Designing a minibinder against a MarR family regulator

The binder covers a mostly helical surface of a MarR family EPS-associated transcriptional regulator from Pseudomonadota, where nonpolar and aromatic side chains lie among charged ones. It is a 67-residue minibinder that meets this surface with two helices.

Target sequence: MTTRRQTANDDTLFWTLKLLQENPGVTQRTLAKEVGINVSSINFCLKALVEKGWIKMGNFSKNPDKLSYAYLLTPTGVAEKAALTRRFLQRKMAEYEKLREEIEALQLEAGQPSTSTPAKPGL

Starting binder sequence: SNEEQIEALGERFFANLNTEARLSRQINEAAKAGDSKRADKLMEEYQAVVPRTRATIAKLKEKMAQQ

This is the structural model for those sequences.
């Protein structure tokens, strides 16, 4: 079992909850597009979040056509999003710093040890 | 609250990452097209964003440590 699978699930949960909190009336199609997964995977994620009690379905009252549905974060969902946000940010910050270290290492391997000028301005 | 500050800094971090990704794509496109003036200008923008991303990371680490 690797952290990659856990990370992918955490990323999907984080983005889904964030987007729902920002736009309760967002469609599953738009959610799927923004999260970068297919609609059936978003549907599965939403059902799992409802089952956990983190979100609930309700009417989005500003829509005059009555076909609108909103997924709303429950108080538990808000608290769980906060915890998930911290884990997600910690992971993404670590990935960013590791990428920077790899870039700097590759630049050193390319023989650019000078400290007097930028090594590759404009490459 | 501390959680609200962490979320706001997180949004700034994501915005910086999105800007870096966009600039990287535009640099590659300019280089592929042989447009070195545009590539150099985009590289300057990219290099200016990296310190902002790192500053946001530092602030996030500070706020997360205050628990």

All structures and outcomes here come from computational prediction, and none has been tested experimentally. Each mutant is compared with the parent, meaning the best design so far. Changed residues always belong to the binder, and the residues they touch belong to the target.

1. What happens with Gly10Asn, Glu11Asp and Val50Ala? In the first helix, Gly10 grazes Leu89, and Glu11 forms a salt bridge with Lys18 near the like-charged Glu22. In the second, Val50 packs against Arg100. The combination is computed to be strongly unfavorable, and no reliable pose emerges. Asparagine may crowd a spot where glycine fits, though any of the changes could contribute.

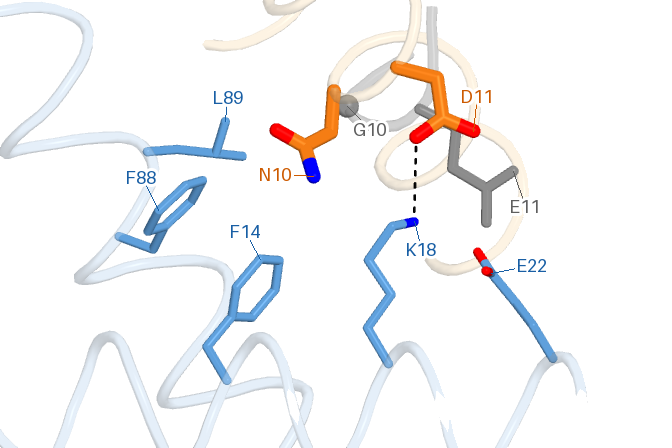
Glu11Asp and Gly10Asn near target Lys18, Glu22 and Leu89, with old side chains gray, new ones orange and target residues blue. Throughout, dashed lines are the polar contacts of just the one model drawn; some don't hold up in repeat predictions, and the text doesn't count them.

2. How do Phe13Met, Glu20Gln and Met43Tyr fare? Phe13 lies against Lys92 and Met93, Glu20 hydrogen-bonds to Tyr96 and pairs with Arg100, and Met43 has no steady partner. They are predicted to destabilize the complex greatly. The pose shifts, and Tyr43 reaches Thr117, Pro118 and Pro121. Met13 keeps only Met93 and Gln20 only the hydrogen bond, so weaker anchoring along the first helix may be responsible.

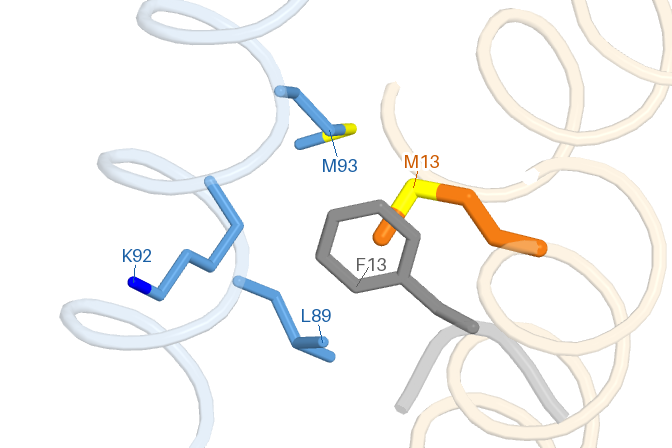
Phe13Met beside target Leu89, Lys92 and Met93.

3. What if Gly10Asn accompanies Phe14Tyr? Gly10 sits at the edge of Leu89, while the binder's Phe14 nestles among the target's Phe14, Trp15, Phe88 and Leu89. This pair is predicted to be highly deleterious, leaving no dependable pose. Asn10 again comes under suspicion, although the tyrosine also brings a hydroxyl into nonpolar surroundings.

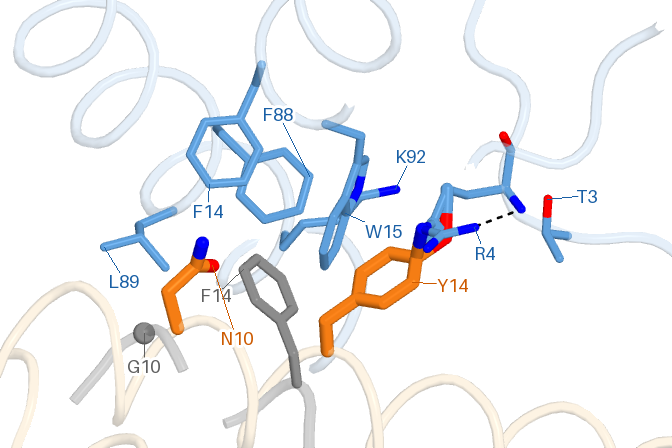
Phe14Tyr and Gly10Asn near target Phe14, Trp15, Phe88 and Leu89.

4. What follows from Glu11Asp, Val50Lys and Gln67Leu? Glu11 pairs with Lys18, Val50 rests on Arg100, and the terminal Gln67 packs against and hydrogen-bonds to Arg86. The predicted effect is neutral, despite a shifted pose. Asp11 retains the salt bridge, Leu67 still leans on Arg86, and Lys50 only brushes Tyr96. Glu11Asp therefore seems unlikely to explain the first mutant's result alone.

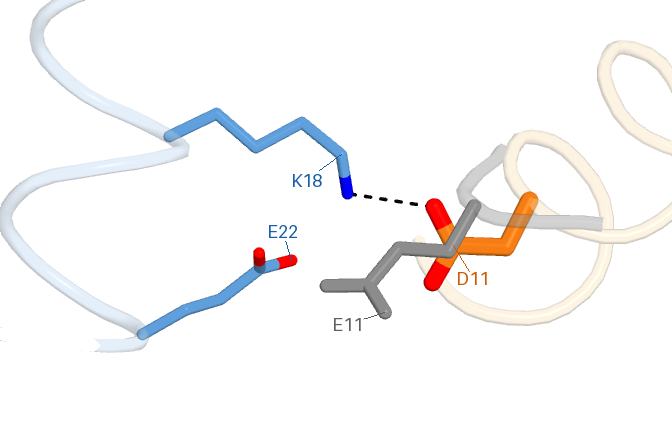
Glu11Asp with target Lys18 and Glu22.

5. How does the complex respond to Glu11Gln, Phe14Tyr and Gln67Glu? The original residues touch Lys18, the aromatic cluster around Trp15, and Arg86, respectively. Its predicted stability is about the same. Gln11 has no lasting contact, Tyr14 packs on Trp15 and Phe88, and Glu67 gains a salt bridge to Arg86, perhaps offsetting the one lost. Tolerance of tyrosine here points toward Asn10 as the difficulty in mutant 3.

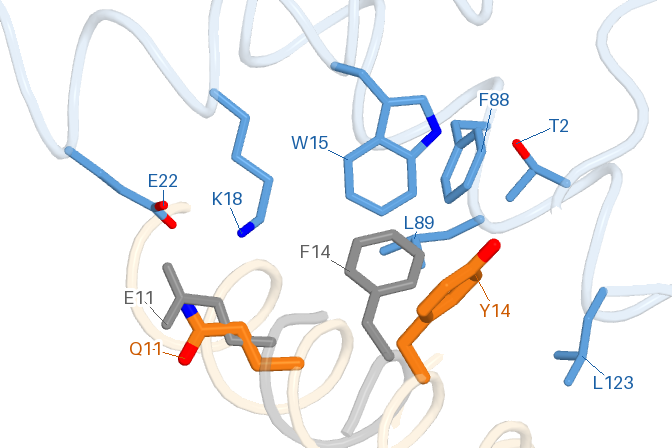
Phe14Tyr and Glu11Gln near target Trp15, Lys18, Glu22 and Phe88.

6. What do Asn2Glu and Val50Ala do? Asn2 only skims Arg86, and Val50 packs against Arg100. Together they are computed to be unfavorable. Glu2 remains peripheral, while Ala50 leaves Arg100 and just grazes Tyr96. The binder's Arg54 also loses its contacts with Glu97 and Arg100. Alanine may be too small to support this part of the interface.

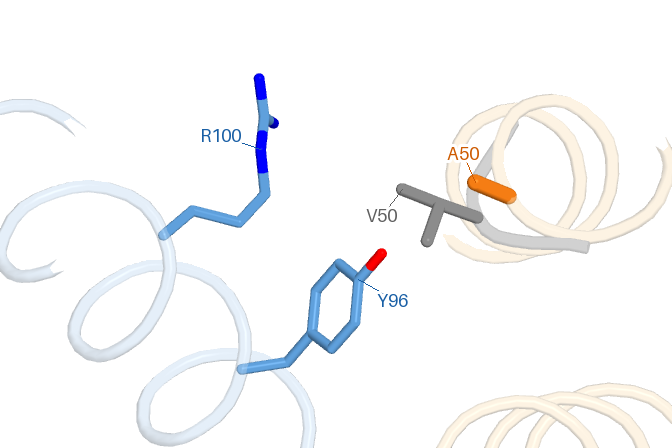
Val50Ala beside target Tyr96 and Arg100.

7. What is the effect of Val50Thr, Leu60Phe and Lys61Glu, all in the second helix? Val50 meets Arg100, while Leu60 and Lys61 lie against Met93. The set is predicted to destabilize the complex. Thr50 keeps its contact and Phe60 spreads over Leu89, Gln90 and Met93, but Glu61 disengages, and the binder's Glu11 loses Lys18. An acid at 61 may suit the nearby target Glu97 poorly, or the larger ring may nudge the binder.

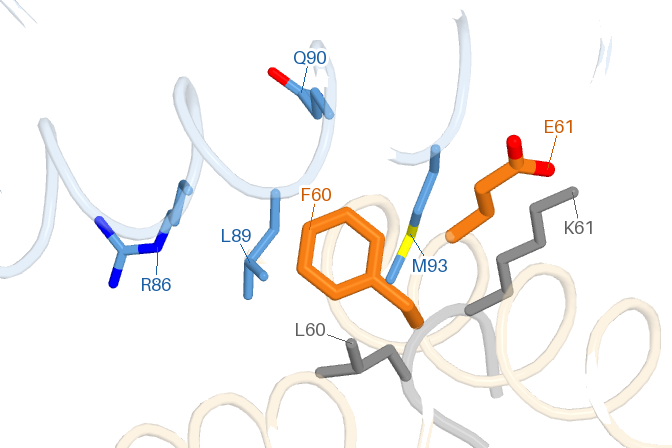
Leu60Phe and Lys61Glu near target Leu89, Gln90 and Met93.

8. Where do Glu3Ser, Ile57Leu and Leu60Asp lead? Glu3 forms a salt bridge with Arg86, Ile57 contacts Met93 and Tyr96, and Leu60 touches Met93. The mutant is predicted to be severely deleterious and has no trustworthy pose. Placing a carboxylate against nonpolar Met93 is a plausible cause, possibly compounded by the missing salt bridge.

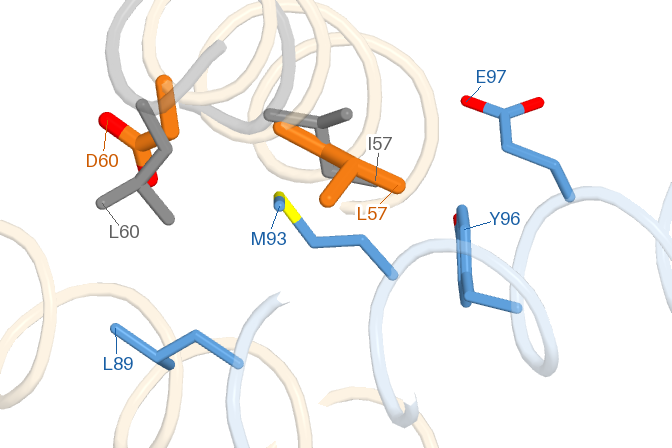
Ile57Leu and Leu60Asp, overlaid on the parent's pose, near target Leu89, Met93, Tyr96 and Glu97.

9. What about Gln47Lys with Gln67Phe? Gln47 has no regular partner, and Gln67 hydrogen-bonds to Arg86. This pair is predicted to be neutral. Neither new side chain holds a steady contact, suggesting that the hydrogen bond at the binder's tip is dispensable.

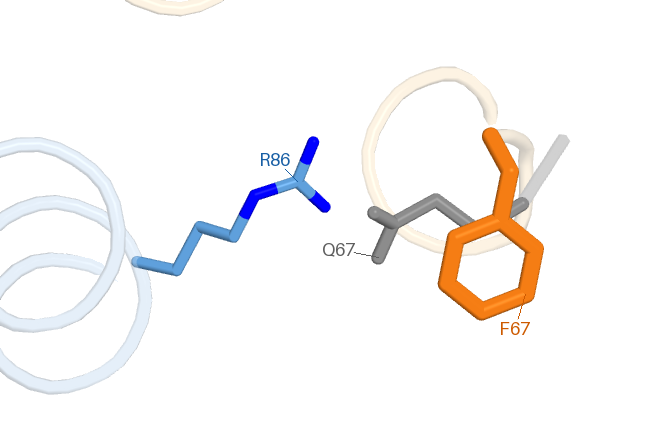
Gln67Phe beside target Arg86.

10. How do Gly10Leu and Arg54Asn turn out? Gly10 is just within reach of Leu89, while Arg54 packs on Arg100 and forms salt bridges with Glu97 and Glu104. The result is computed to be very unfavorable, with no convincing pose. Both polar and nonpolar replacements of Gly10 now accompany this outcome, hinting at a lack of room, though losing Arg54's charge could also matter.

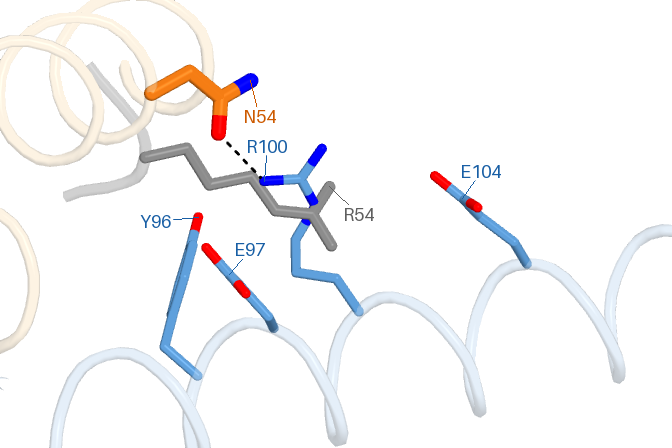
Arg54Asn with target Tyr96, Glu97, Arg100 and Glu104.

11. What comes of Phe13Tyr and Glu20Asp? Phe13 covers Lys92 and Met93, and Glu20 engages Tyr96 and Arg100. These changes are predicted to destabilize the complex markedly. Tyr13 keeps the packing and adds a hydrogen bond to Lys92's backbone, but Asp20 scarcely reaches Tyr96, and the binder's Tyr46 loses its bond to Arg100. The shorter acid probably falls short of its partners, although the tyrosine may share responsibility.

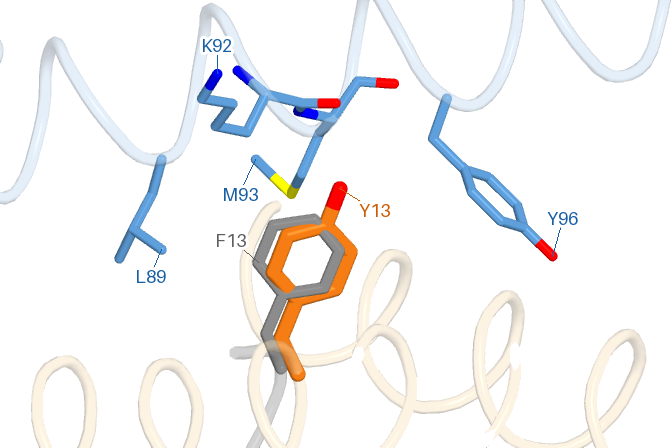
Phe13Tyr near target Leu89, Lys92, Met93 and Tyr96.

12. What happens with Phe14Ile, Glu20Arg and Gln67Phe? The parent's residues meet the aromatic cluster, Tyr96 and Arg100, and Arg86, respectively. The prediction is that this mutant is deleterious. Ile14 contacts Trp15 and Phe88, Phe67 rests on Arg86, and Arg20 still hydrogen-bonds to Tyr96. However, the binder's positions 20, 46 and 50 all lose Arg100, plausibly because the reversed charge repels it.

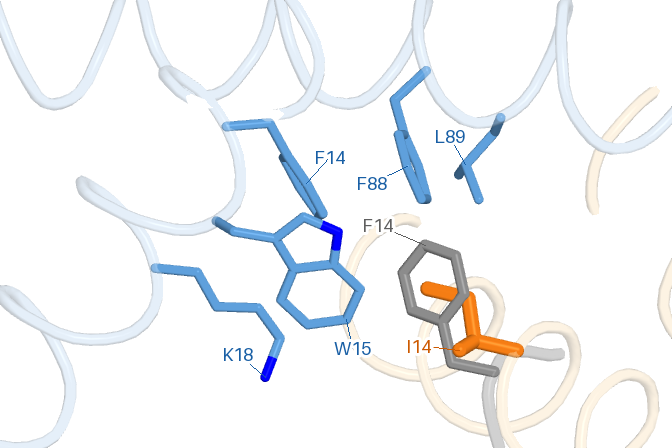
Phe14Ile among target Phe14, Trp15, Phe88 and Leu89.

13. How do Phe13Tyr, Val50Ala and Met64Leu fare? Phe13 touches Lys92 and Met93, Val50 touches Arg100, and Met64 stretches across Arg86, Leu89, Gln90 and Met93. They are computed to be strongly unfavorable, and the binder finds no reliable placement. Tyr13 and Ala50 each appear in earlier unfavorable mutants, so the effect cannot be assigned to Leu64.

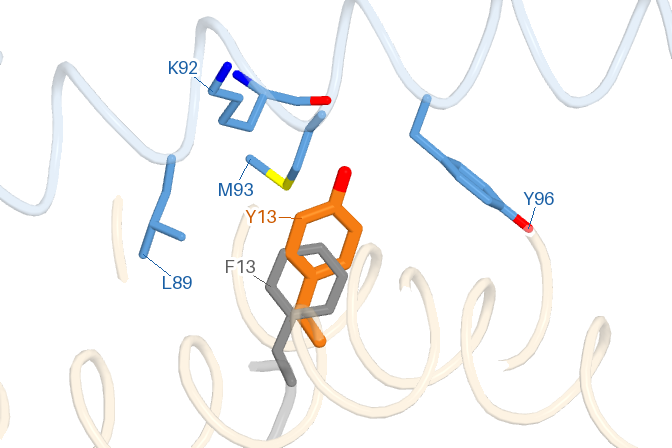
Phe13Tyr beside target Leu89, Lys92, Met93 and Tyr96.

14. What do Phe14Met and Val50Met bring? The binder's Phe14 sits in the aromatic cluster, and Val50 lies on Arg100. The computed outcome is essentially unchanged. Met14 packs against Phe88 and Lys92, while Met50 lightly touches Tyr96 and Arg100. Position 14 apparently can do without a ring.

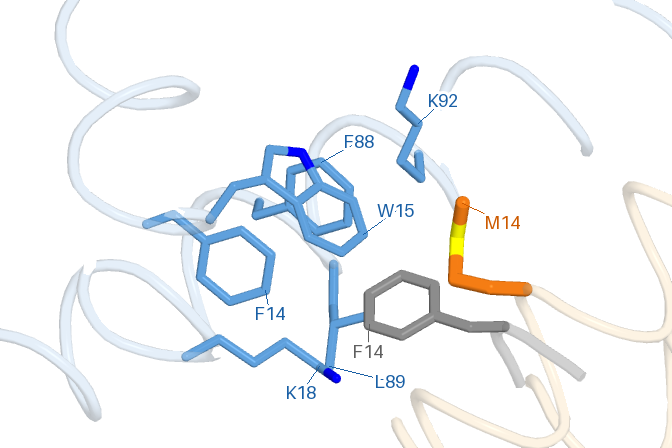
Phe14Met near target Trp15, Phe88, Leu89 and Lys92.

15. What results from Glu7Val, Phe13Met and Glu20Leu? Glu7 pairs with Lys81, Phe13 packs on Lys92 and Met93, and Glu20 meets Tyr96 and Arg100. A large destabilization of the complex is predicted, with no credible pose. Removing both acids and a ring probably strips too much support from the first helix.

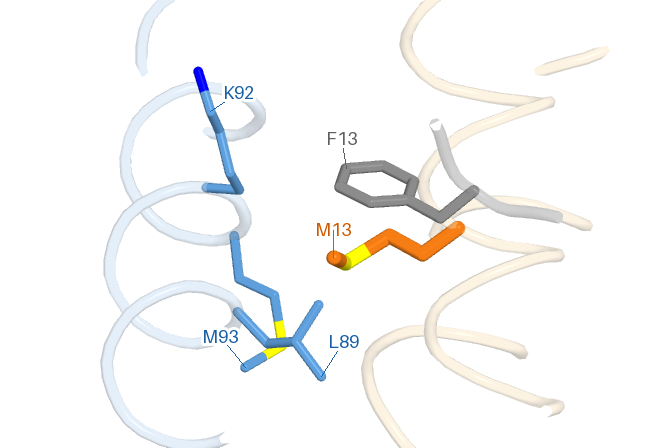
Phe13Met with target Leu89, Lys92 and Met93.

16. What if Ile6Glu joins Phe14Ile? Ile6 grazes Arg86 and Leu89, and the binder's Phe14 contacts the target's Phe14, Trp15, Phe88 and Leu89. The mutant is predicted to be neutral. Ile14 preserves those contacts. Glu6 pairs with Arg86, while the binder's Glu3 and Glu7 lose their salt bridges, suggesting that these charge pairs can be traded.

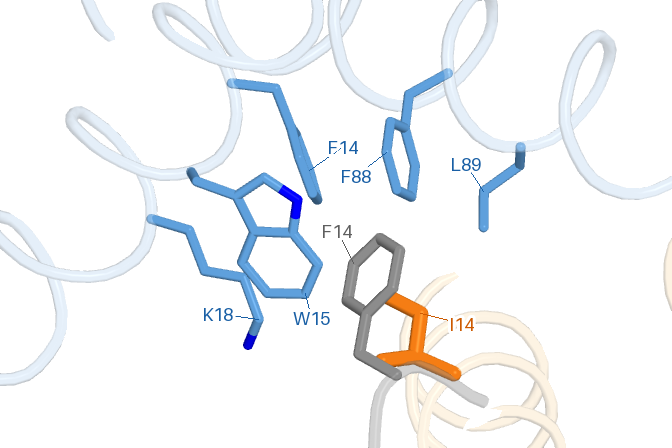
Phe14Ile beside target Phe14, Trp15, Phe88 and Leu89.

17. What is the effect of Met43Arg, Val50Ile and Lys61Arg? Met43 lacks a steady partner, Val50 packs on Arg100, and Lys61 lies against Met93. The combination is predicted to stabilize the complex, and it becomes the parent. Arg43 stays free, while Ile50 and Arg61 keep the same partners. The contacts do not explain the gain, though the slightly larger side chains may fit more snugly.

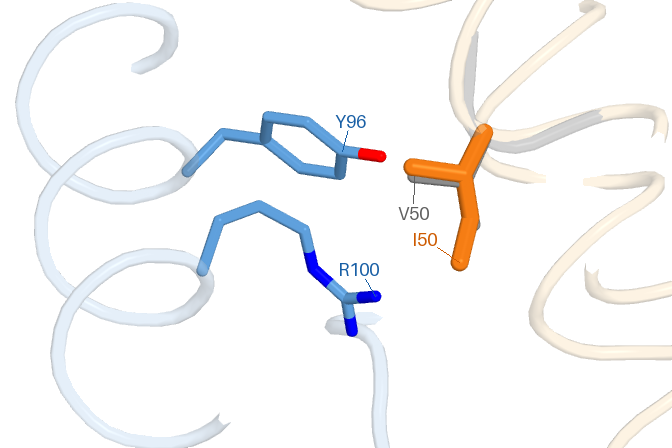
Val50Ile near target Tyr96 and Arg100, with the earlier binder overlaid on the mutant's pose.

18. How do Phe14Met and Leu17Ile turn out? In this parent, the binder's Phe14 touches the target's Phe14, Phe88 and Leu89, and Leu17 rests on Tyr96. The pair is predicted to be beneficial and is carried forward. Met14 meets Phe88 and Lys92, Ile17 adds Leu123 to its Tyr96 contact, and the binder's Phe13 now reaches Tyr96. Better packing around that tyrosine may be the reason. Met14 appeared earlier in a neutral mutant, so it may depend on its new neighbors or leave the gain to Ile17.

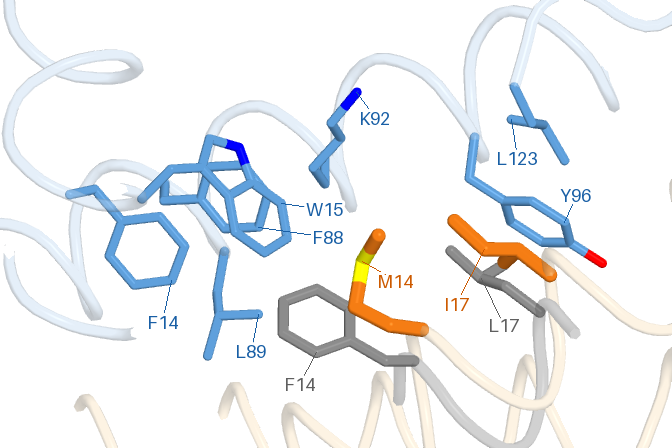
Phe14Met and Leu17Ile near target Phe88, Lys92, Tyr96 and Leu123.

19. What follows from Pro51Ala and Met64Ile? Pro51 makes no steady contact, while Met64 spans Arg86, Leu89, Gln90 and Met93, with a backbone hydrogen bond to Arg86. The predicted effect is neutral, so the parent stays. Ala51 remains free, and Ile64 touches only Arg86 and Gln90. New contacts from the binder's Ile57 to Glu97 and Gln67 to Arg86 may compensate.

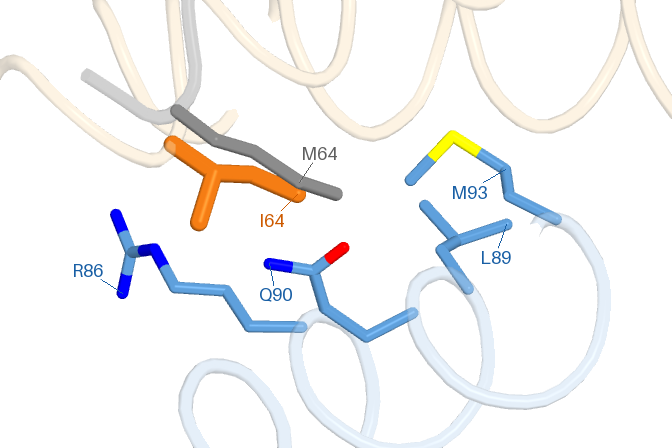
Met64Ile with target Arg86, Leu89, Gln90 and Met93.

The best design overall is mutant 18, which carries Phe14Met, Leu17Ile, Met43Arg, Val50Ile and Lys61Arg. Its interface is modelled with confidence and is predicted to improve on the start.

Final binder sequence: SNEEQIEALGERFMANINTEARLSRQINEAAKAGDSKRADKLREEYQAVIPRTRATIAKLREKMAQQ

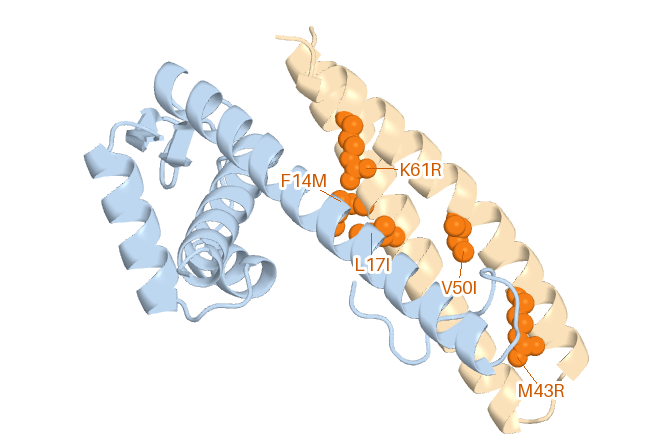
The final complex, with the target pale blue, the binder pale orange and side chains that differ from the start as orange spheres.

The predictions favor a binder that covers the target's Met93 and Tyr96 with nonpolar side chains: Phe13, Ile17, Ile57 and Leu60, with Met64 extending toward Arg86. Binder position 14, facing Phe88, accepts several bulky, largely nonpolar residues. Beside the target's Arg100, the favored design has Ile50 for packing and Tyr46 for a hydrogen bond. It keeps Glu20 bonded to Tyr96, although its salt bridge to Arg100 is gone, and pairs Arg61 with Glu97. The binder's Glu3, Glu7 and Glu11 complement Arg86, Lys81 and Lys18 but appear more negotiable, as does position 67.

The predictions argue against enlarging Gly10, replacing Phe13 or Glu20, shrinking position 50 to alanine, and putting acids at 60 or 61. Because every mutant combines changes, these preferences are inferences from recurring patterns and chemistry.